Substitutions in a minibinder against a Rhodococcus DUF3558 protein

Our target was a DUF3558 domain-containing protein from Rhodococcus: MRRTDVSRTRWTVAGVAAVMVLVAGCGNSTSSAPVADSPTSVVTAPVPSEPWDPCTIPNSAVEAAGLDVESKTSTLVGDRPISTDWMICSWRNPDPGSWYFLGVFSSDHDLAYLEGNDQFGDFTVVDSAGAVQFQRTANYEEVSCGIAYEVVGGIVYFILDGRASREPRGDPCVEVERLGSALRSSLPPSNR

Our starting design was a minibinder of 64 residues in three helices: MTIQEMIFIVKKLIKADEFDDETIERMIQYLSDLAEEEGNPDGYWLVFQLYYDFQEKKEERKKK

The predicted pose of the binder on its target:
């Protein structure tokens, strides 16, 4: 029994196109039922829940922000689970002129947890609503930028990364701030 | 060296297009395995970016 065939077959079969086709394997055949908050007596322990799902941002908002709706994906590499305490959705800006990926991350952790990740730094409050800009450390300063929002339920943050196959067409920090502002009303409410 | 630092290097190698595809594929596979070991969603995100842009570079060469 030889293992070498499996490793090469995994990567060649799991090309980008196959990832997009196999998204049907996400098992997301039914949406959550609508939930209306009402003043109900709740005396029980907190109910565990997943973080807010950024893929629920309406396609009309995504398009109005200048993103390619057809590029949306929550399946990154294969069908492996990322974690129960994180949700992610991603888009590209559209061709012609596509130069970045946008990842939107949602977590039930707080801003301090994000600030504790040594892959990020230079956290700076950038508007009166409390948005926090940050950078990837180690050589990313001209090709990447992030912005974070403290929201009900935790934190939502955007990371814009320049594409390796393309030249930058703008400032990553300017663009990620624009995207955050454009999509802010689609995120959970501020807890600030 | 962190996974993020290694991914930056591989992004530059993909842009330069000077290595054979099998070498780049092995680097991406190594980083994919490392991201899985760490269980870090950002690591998965960065590996996805490498894979996507690498496939695009390969397709551009076929059109020439």

The site centred on a sheet bearing the target's Ser90, Phe101, Gly103, Phe105 and Asp161, bordered by Arg136, Tyr140 and a loop running from Arg163 to Glu167. The binder laid its third helix across the sheet, its first beside target Tyr140 and its second near target Trp11.

Nothing was measured at the bench; all structures and effects on binding were a model's predictions. Each round made substitutions in the incumbent, the best design so far, and was judged against it.

Round one made Q29S, L46E and E56D, and was predicted to be very harmful. Binder Glu46 gained a salt bridge to target Arg136, while Ser29 had no lasting contact. The shorter Asp56 kept target Arg163 but traded Ser165 and Arg166 for Arg92. The binder shifted, and its Gln4 lost hydrogen bonds to target Gln119 and Arg136. New salt bridges apparently did not repay the disturbance.

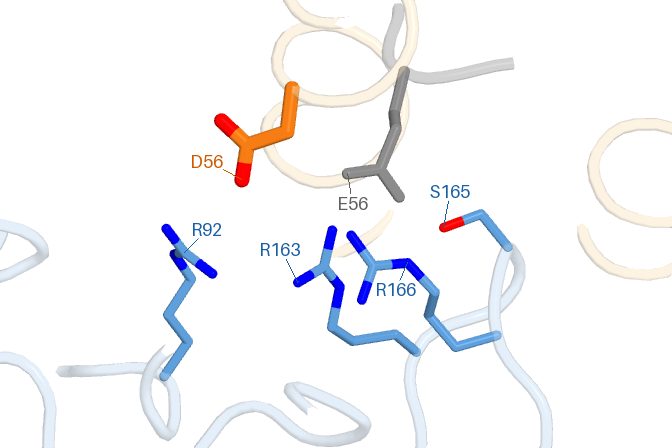
E56D, with the old side chain gray, the new one orange, and target Arg92, Arg163, Ser165 and Arg166 blue. These views use one predicted model apiece and draw its polar contacts as dashes; the discussion ignores those that don't recur across predictions.

Round two tried E5R, S32V and K57R, which were expected to hurt badly. Val32, on the second helix, settled against target Trp11 and Val77. However, binder Arg5 only grazed target Ala138, and Arg57 lost the lysine's contact with target Ser165. Extra positive charge may have suited this arginine-rich site poorly, but the contacts hardly explained so large a drop.

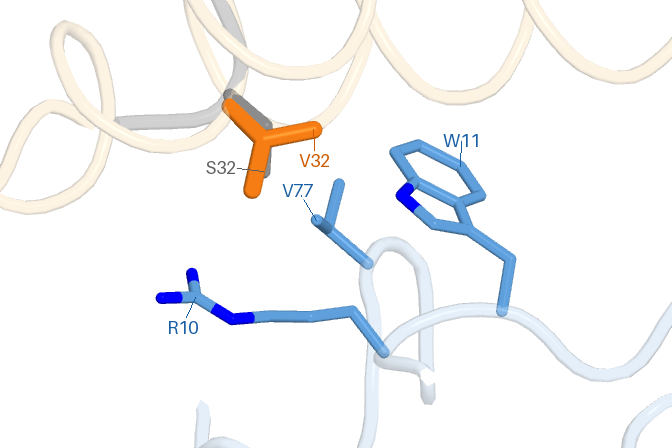
S32V beside target Arg10, Trp11 and Val77.

In round three, I14V, L46P, D53S and E56D were predicted to be very harmful. The variant could not be placed reliably, leaving only the old contacts as clues. Binder Asp53 and Glu56 had held the target's Arg163 loop through salt bridges and hydrogen bonds. Shortening both may have loosened that hold, and Pro46 could have distorted the third helix.

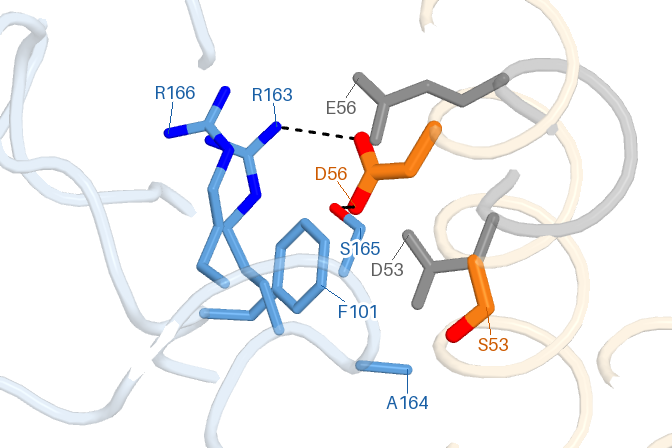
D53S and E56D with target Phe101 and Arg163 through Arg166.

Round four brought Q4L, Q49Y and Y51M, together predicted to be harmless but no improvement. Binder Leu4 gave up glutamine's side-chain hydrogen bonds while staying against target Arg136 and Tyr140. Tyr49 lost the hydrogen bond to target Asp161, and Met51 let go of target Trp11. The binder shifted, and new contacts with target Gln119 and Phe120 perhaps compensated. The starting design remained the incumbent.

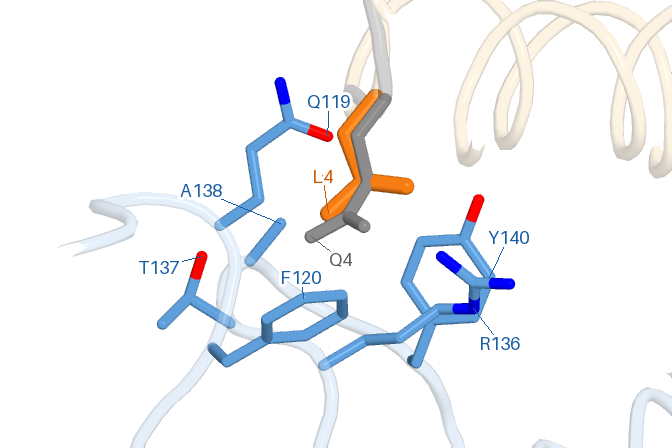
Q4L among target Gln119, Arg136, Ala138 and Tyr140.

Round five combined Q4H, P41A and W45Y, and was expected to help. Binder Trp45 had spread across the sheet and hydrogen-bonded to target Asp161. The smaller Tyr45 still lay against target Leu76 and Phe105, and hydrogen-bonded instead to Ser90 and the backbone of Gly103. Binder Ala41 touched target Trp86 as the proline had, while His4 lost glutamine's side-chain hydrogen bonds. Tyrosine may have matched the sheet's polar groups better, though its effect was not isolated. All three substitutions were carried forward.

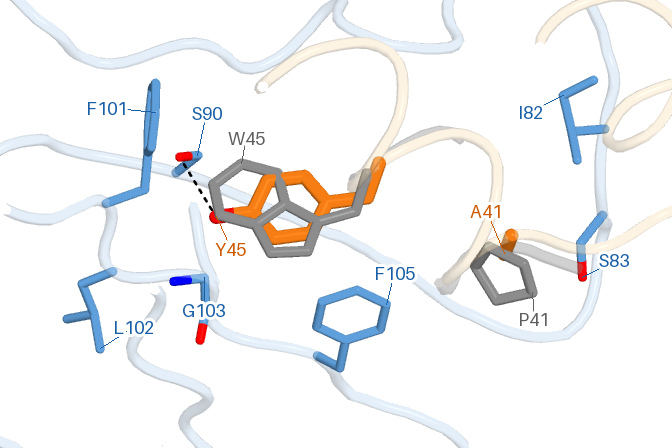
W45Y and P41A with target Ile82, Ser90, Gly103 and Phe105.

Against this new incumbent, round six's K15R, E18K and D42N were expected to make little difference, and were not kept. Binder Asn42 exchanged a salt bridge to target Arg136 for hydrogen bonds to Arg136 and Tyr157, and met Phe105 and Phe120. Binder Arg15 kept the salt bridge to target Glu167 and added hydrogen bonds to that loop's backbone, while Lys18 stayed clear. More contacts did not mean better predicted binding.

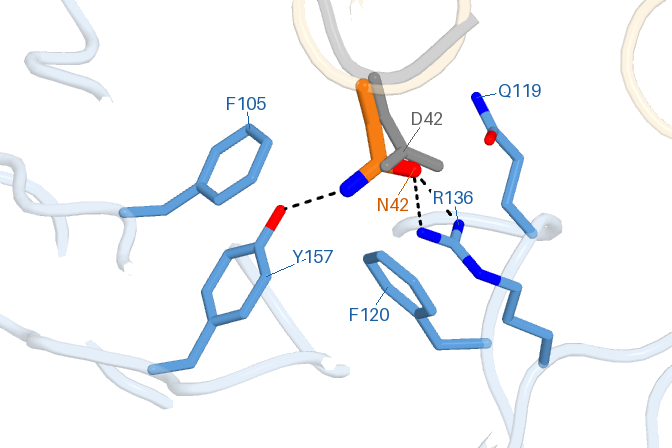
D42N among target Phe105, Phe120, Arg136 and Tyr157.

Round seven made I7Q, E18K and Q49Y, a set predicted to be harmful. Neither Gln7 nor Lys18 held on to the target. Binder Tyr49 dropped the hydrogen bond to target Asp161 and took one to Ser90, which binder Tyr45 lost. The two tyrosines may have competed, which would fit Q49Y having been tolerated alongside Trp45.

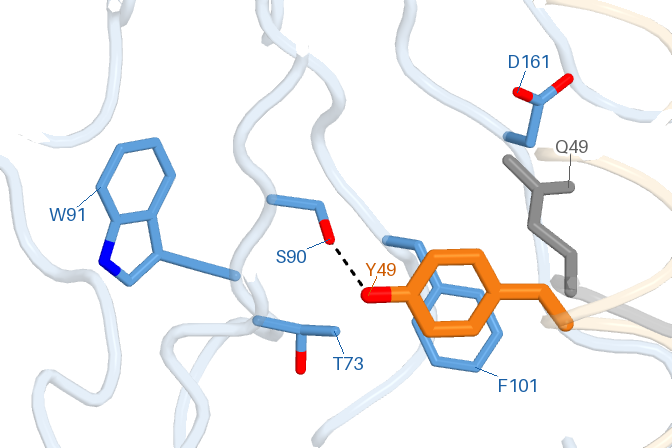
Q49Y near target Ser90, Phe101 and Asp161.

E5Q, D42R, Q49R and Y52V followed in round eight, and were expected to hurt greatly. Binder Arg42 put a positive charge beside target Arg136, where there had been a salt bridge. Arg49 lost the hydrogen bond to target Asp161, and Val52 no longer reached target Arg92, Phe101 or Arg163. Repulsion and lost aromatic packing probably both contributed.

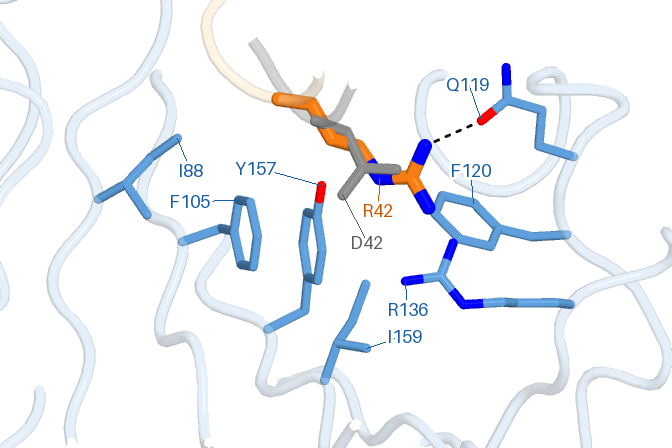
D42R with target Phe105, Phe120 and Arg136.

For round nine, E36D, Q49E, E56A and K57R were predicted to be harmful. The shorter binder Asp36 lost salt bridges to target Arg10 and Arg80, and Ala56 lost those to target Arg163 and Arg166. Glu49 set a negative charge beside target Asp161, and Arg57 again missed target Ser165. The likely cost was poorer charge matching in several places.

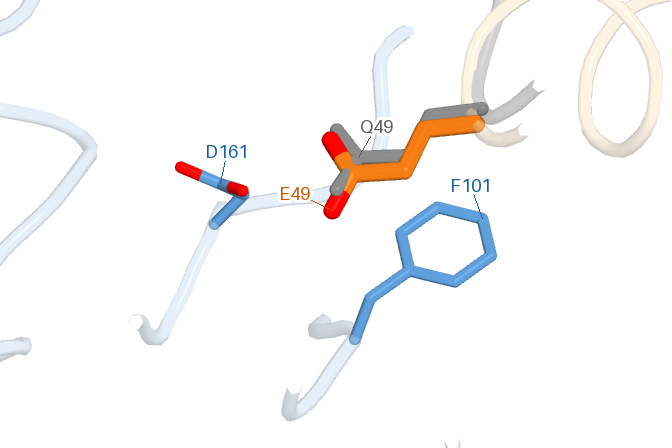
Q49E beside target Phe101 and Asp161.

Round ten tried F8E, Q49R, Y51L and E56R, and was expected to hurt. Binder Arg49 did form a salt bridge with target Asp161, but also approached the positive Arg136. Binder Glu8 sat near the negative target Glu142, Leu51 left target Trp11, and Arg56 forfeited the glutamate's salt bridges. The binder shifted, and the attraction it gained seemed outweighed by these mismatches.

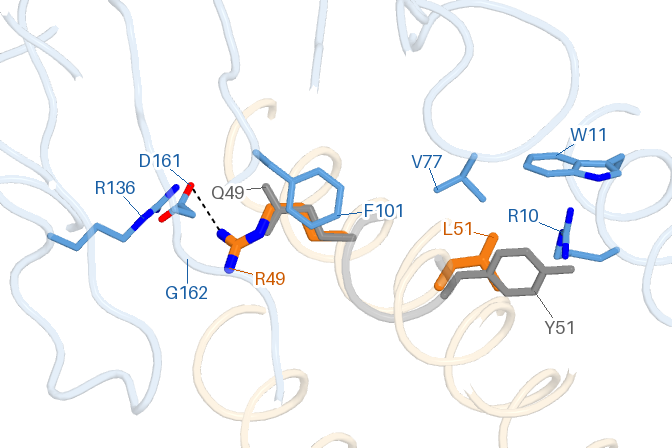
Q49R and Y51L with target Trp11, Val77, Arg136 and Asp161.

In round eleven, K11Y, G39Q, D42W and F48W were predicted to be harmless, without displacing the incumbent. Binder Tyr11 kept lysine's hydrogen bond to the backbone of target Gly162 and added packing against Tyr140 and Val143. Binder Trp42 traded its salt bridge for a largely aromatic patch, Trp48 kept the same partners, and Gln39 had none. Hydrogen bonds to target Tyr140 and Ser90 disappeared, possibly offsetting the added packing.

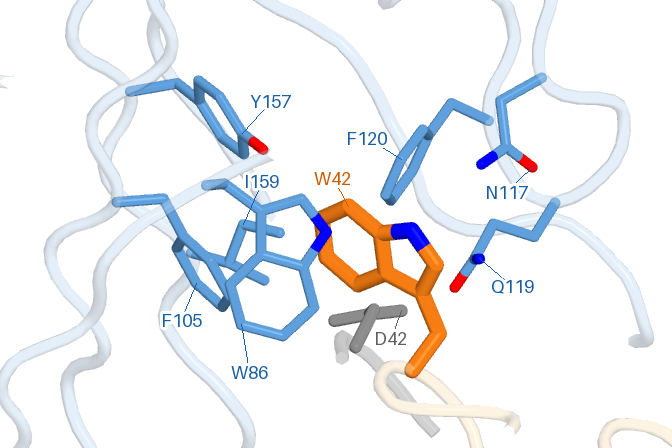
D42W among target Trp86, Phe105, Phe120, Tyr157 and Ile159.

Round twelve made I7M, G39V, Y45S and V47A, which were expected to hurt severely. No trustworthy complex emerged. Binder Tyr45 had rested on the sheet and Val47 on target Trp11, whereas Ile7 and Gly39 had been marginal. Serine retained a hydroxyl but lacked tyrosine's ring and reach, so a gap at the centre was a plausible cause.

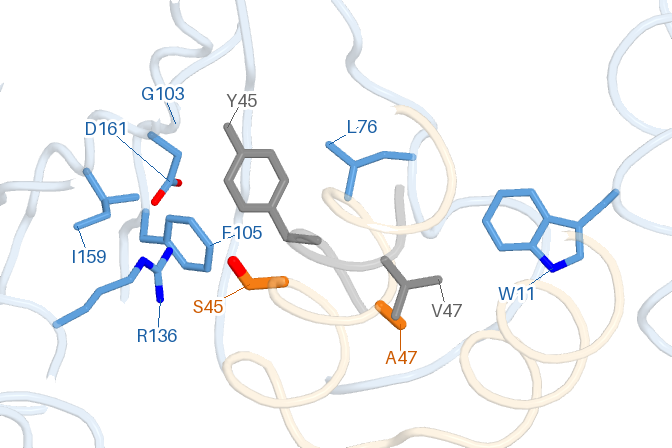
Y45S and V47A, overlaid on the incumbent's pose, with target Trp11, Leu76, Gly103 and Phe105.

K15Y, A35F and Q49Y, in round thirteen, were predicted to be harmful. Binder Tyr15 replaced a salt bridge to target Glu167 with a hydrogen bond, and Phe35 found no partner. Once more Tyr49 gave up the hydrogen bond to target Asp161 while Tyr45 lost its own to target Ser90, again suggesting that these tyrosines crowded each other.

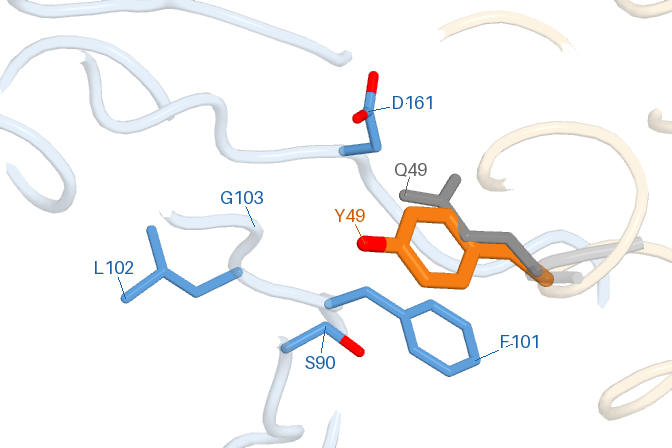
Q49Y with target Ser90, Phe101, Gly103 and Asp161.

Round fourteen's F8R, Y44D and Y51F were expected neither to help nor to hurt, so the incumbent stood. Binder Arg8 left target Tyr140 for Glu142, Asp44 retained only target Val77, and Phe51 stayed on target Trp11. A new salt bridge from binder Lys12 to target Glu141 may have balanced the lost packing.

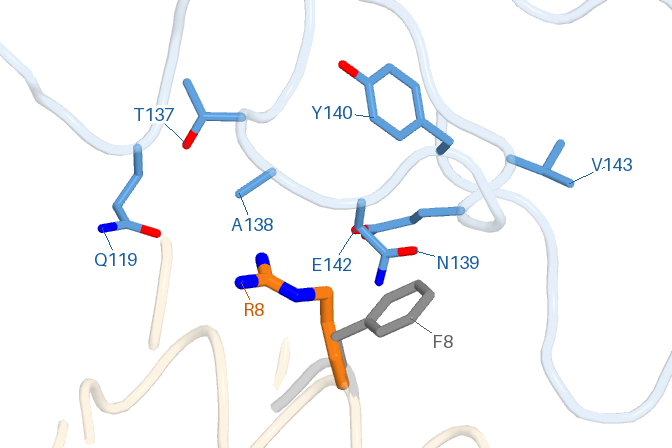
F8R near target Asn139, Tyr140 and Glu142.

Round fifteen introduced F8L, E36K and D53P, and was predicted to be very harmful. Binder Pro53 kept only a contact with target Ala164, losing aspartate's salt bridge and hydrogen bonds, and it may have bent the helix. Lys36 lost the salt bridges to target Arg10 and Arg80. Leu8 still touched target Tyr140, but the binder shifted, and new salt bridges from its first helix apparently could not compensate.

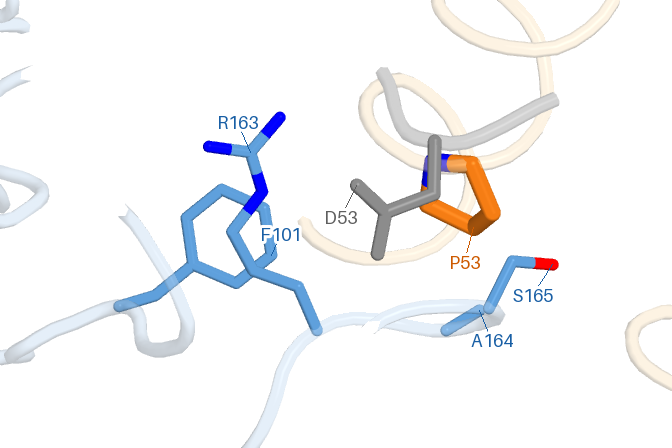
D53P beside target Phe101, Arg163, Ala164 and Ser165.

In round sixteen, N40A, F48Y and E56I were expected to hurt. Binder Tyr48 left target Leu76 and Phe101 for Thr75, perhaps because its hydroxyl disfavored that greasy spot. Ile56 could not form salt bridges to target Arg163 and Arg166, although binder Glu60 picked up the latter. Position 40 had little contact either way, and packing on target Trp11 fell away elsewhere.

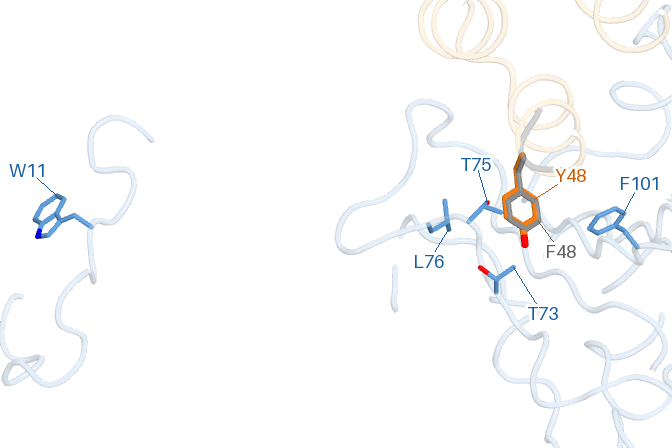
F48Y among target Thr73, Thr75, Leu76 and Phe101.

Round seventeen combined H4L, K11Y, S32K and D42N, and was predicted to be helpful. Binder Leu4 and Tyr11, joined by Ile7, gathered around target Tyr140, with Tyr11 preserving the hydrogen bond to target Gly162. Asn42 touched target Phe105 and Phe120 and hydrogen-bonded to Arg136. Binder Lys32 stayed on target Trp11, though close to the positive Arg10. Leu4, Tyr11 and Asn42 had each appeared in neutral rounds, so their packing may have paid off only together, or without their earlier companions. All four substitutions were kept.

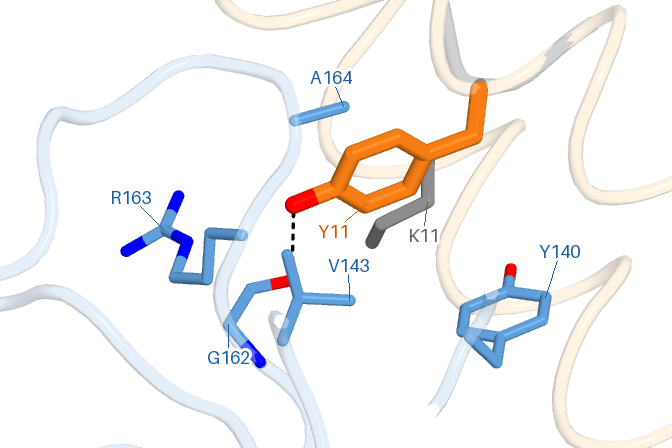
K11Y with target Tyr140, Val143, Gly162, Arg163 and Ala164.

That design was the best overall, and was predicted to be a far better binder than the start. It carried Q4L, K11Y, S32K, P41A, D42N and W45Y: MTILEMIFIVYKLIKADEFDDETIERMIQYLKDLAEEEGNANGYYLVFQLYYDFQEKKEERKKK

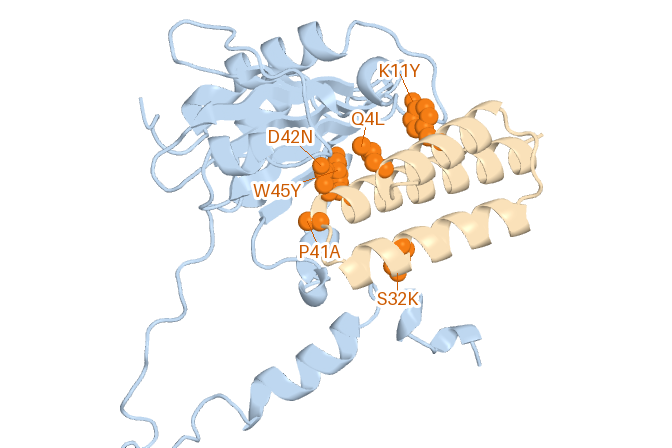
The final complex, with the target pale blue, the binder pale orange, and side chains differing from the start as orange spheres.

So what did this target want? On the binder's third helix, the predictions favored Tyr45, a ring that covered the sheet and hydrogen-bonded to the backbone of target Gly103. Around it they favored aromatic Phe48 and Tyr52 against target Phe101, and a neutral Gln49 bonded to target Asp161. Further along, the acidic Asp53 and Glu56 held the target's Arg163 loop. Every round that altered either acid fared worse, though always with other substitutions present.

On the first helix, the predictions favored a hydrophobic Leu4 and an aromatic Tyr11 around target Tyr140, with a positive residue at binder position 15 facing target Glu167. Binder position 42 accepted aspartate, asparagine or tryptophan, either pairing with target Arg136 or covering the nearby rings.

They disfavored designs with proline at binder position 46 or 53, small residues at 45 or 52, a positive charge at 42, or a charge of either sign at 49, as well as Tyr49 alongside Tyr45. Because the substitutions always came in groups, each of these preferences remained an inference.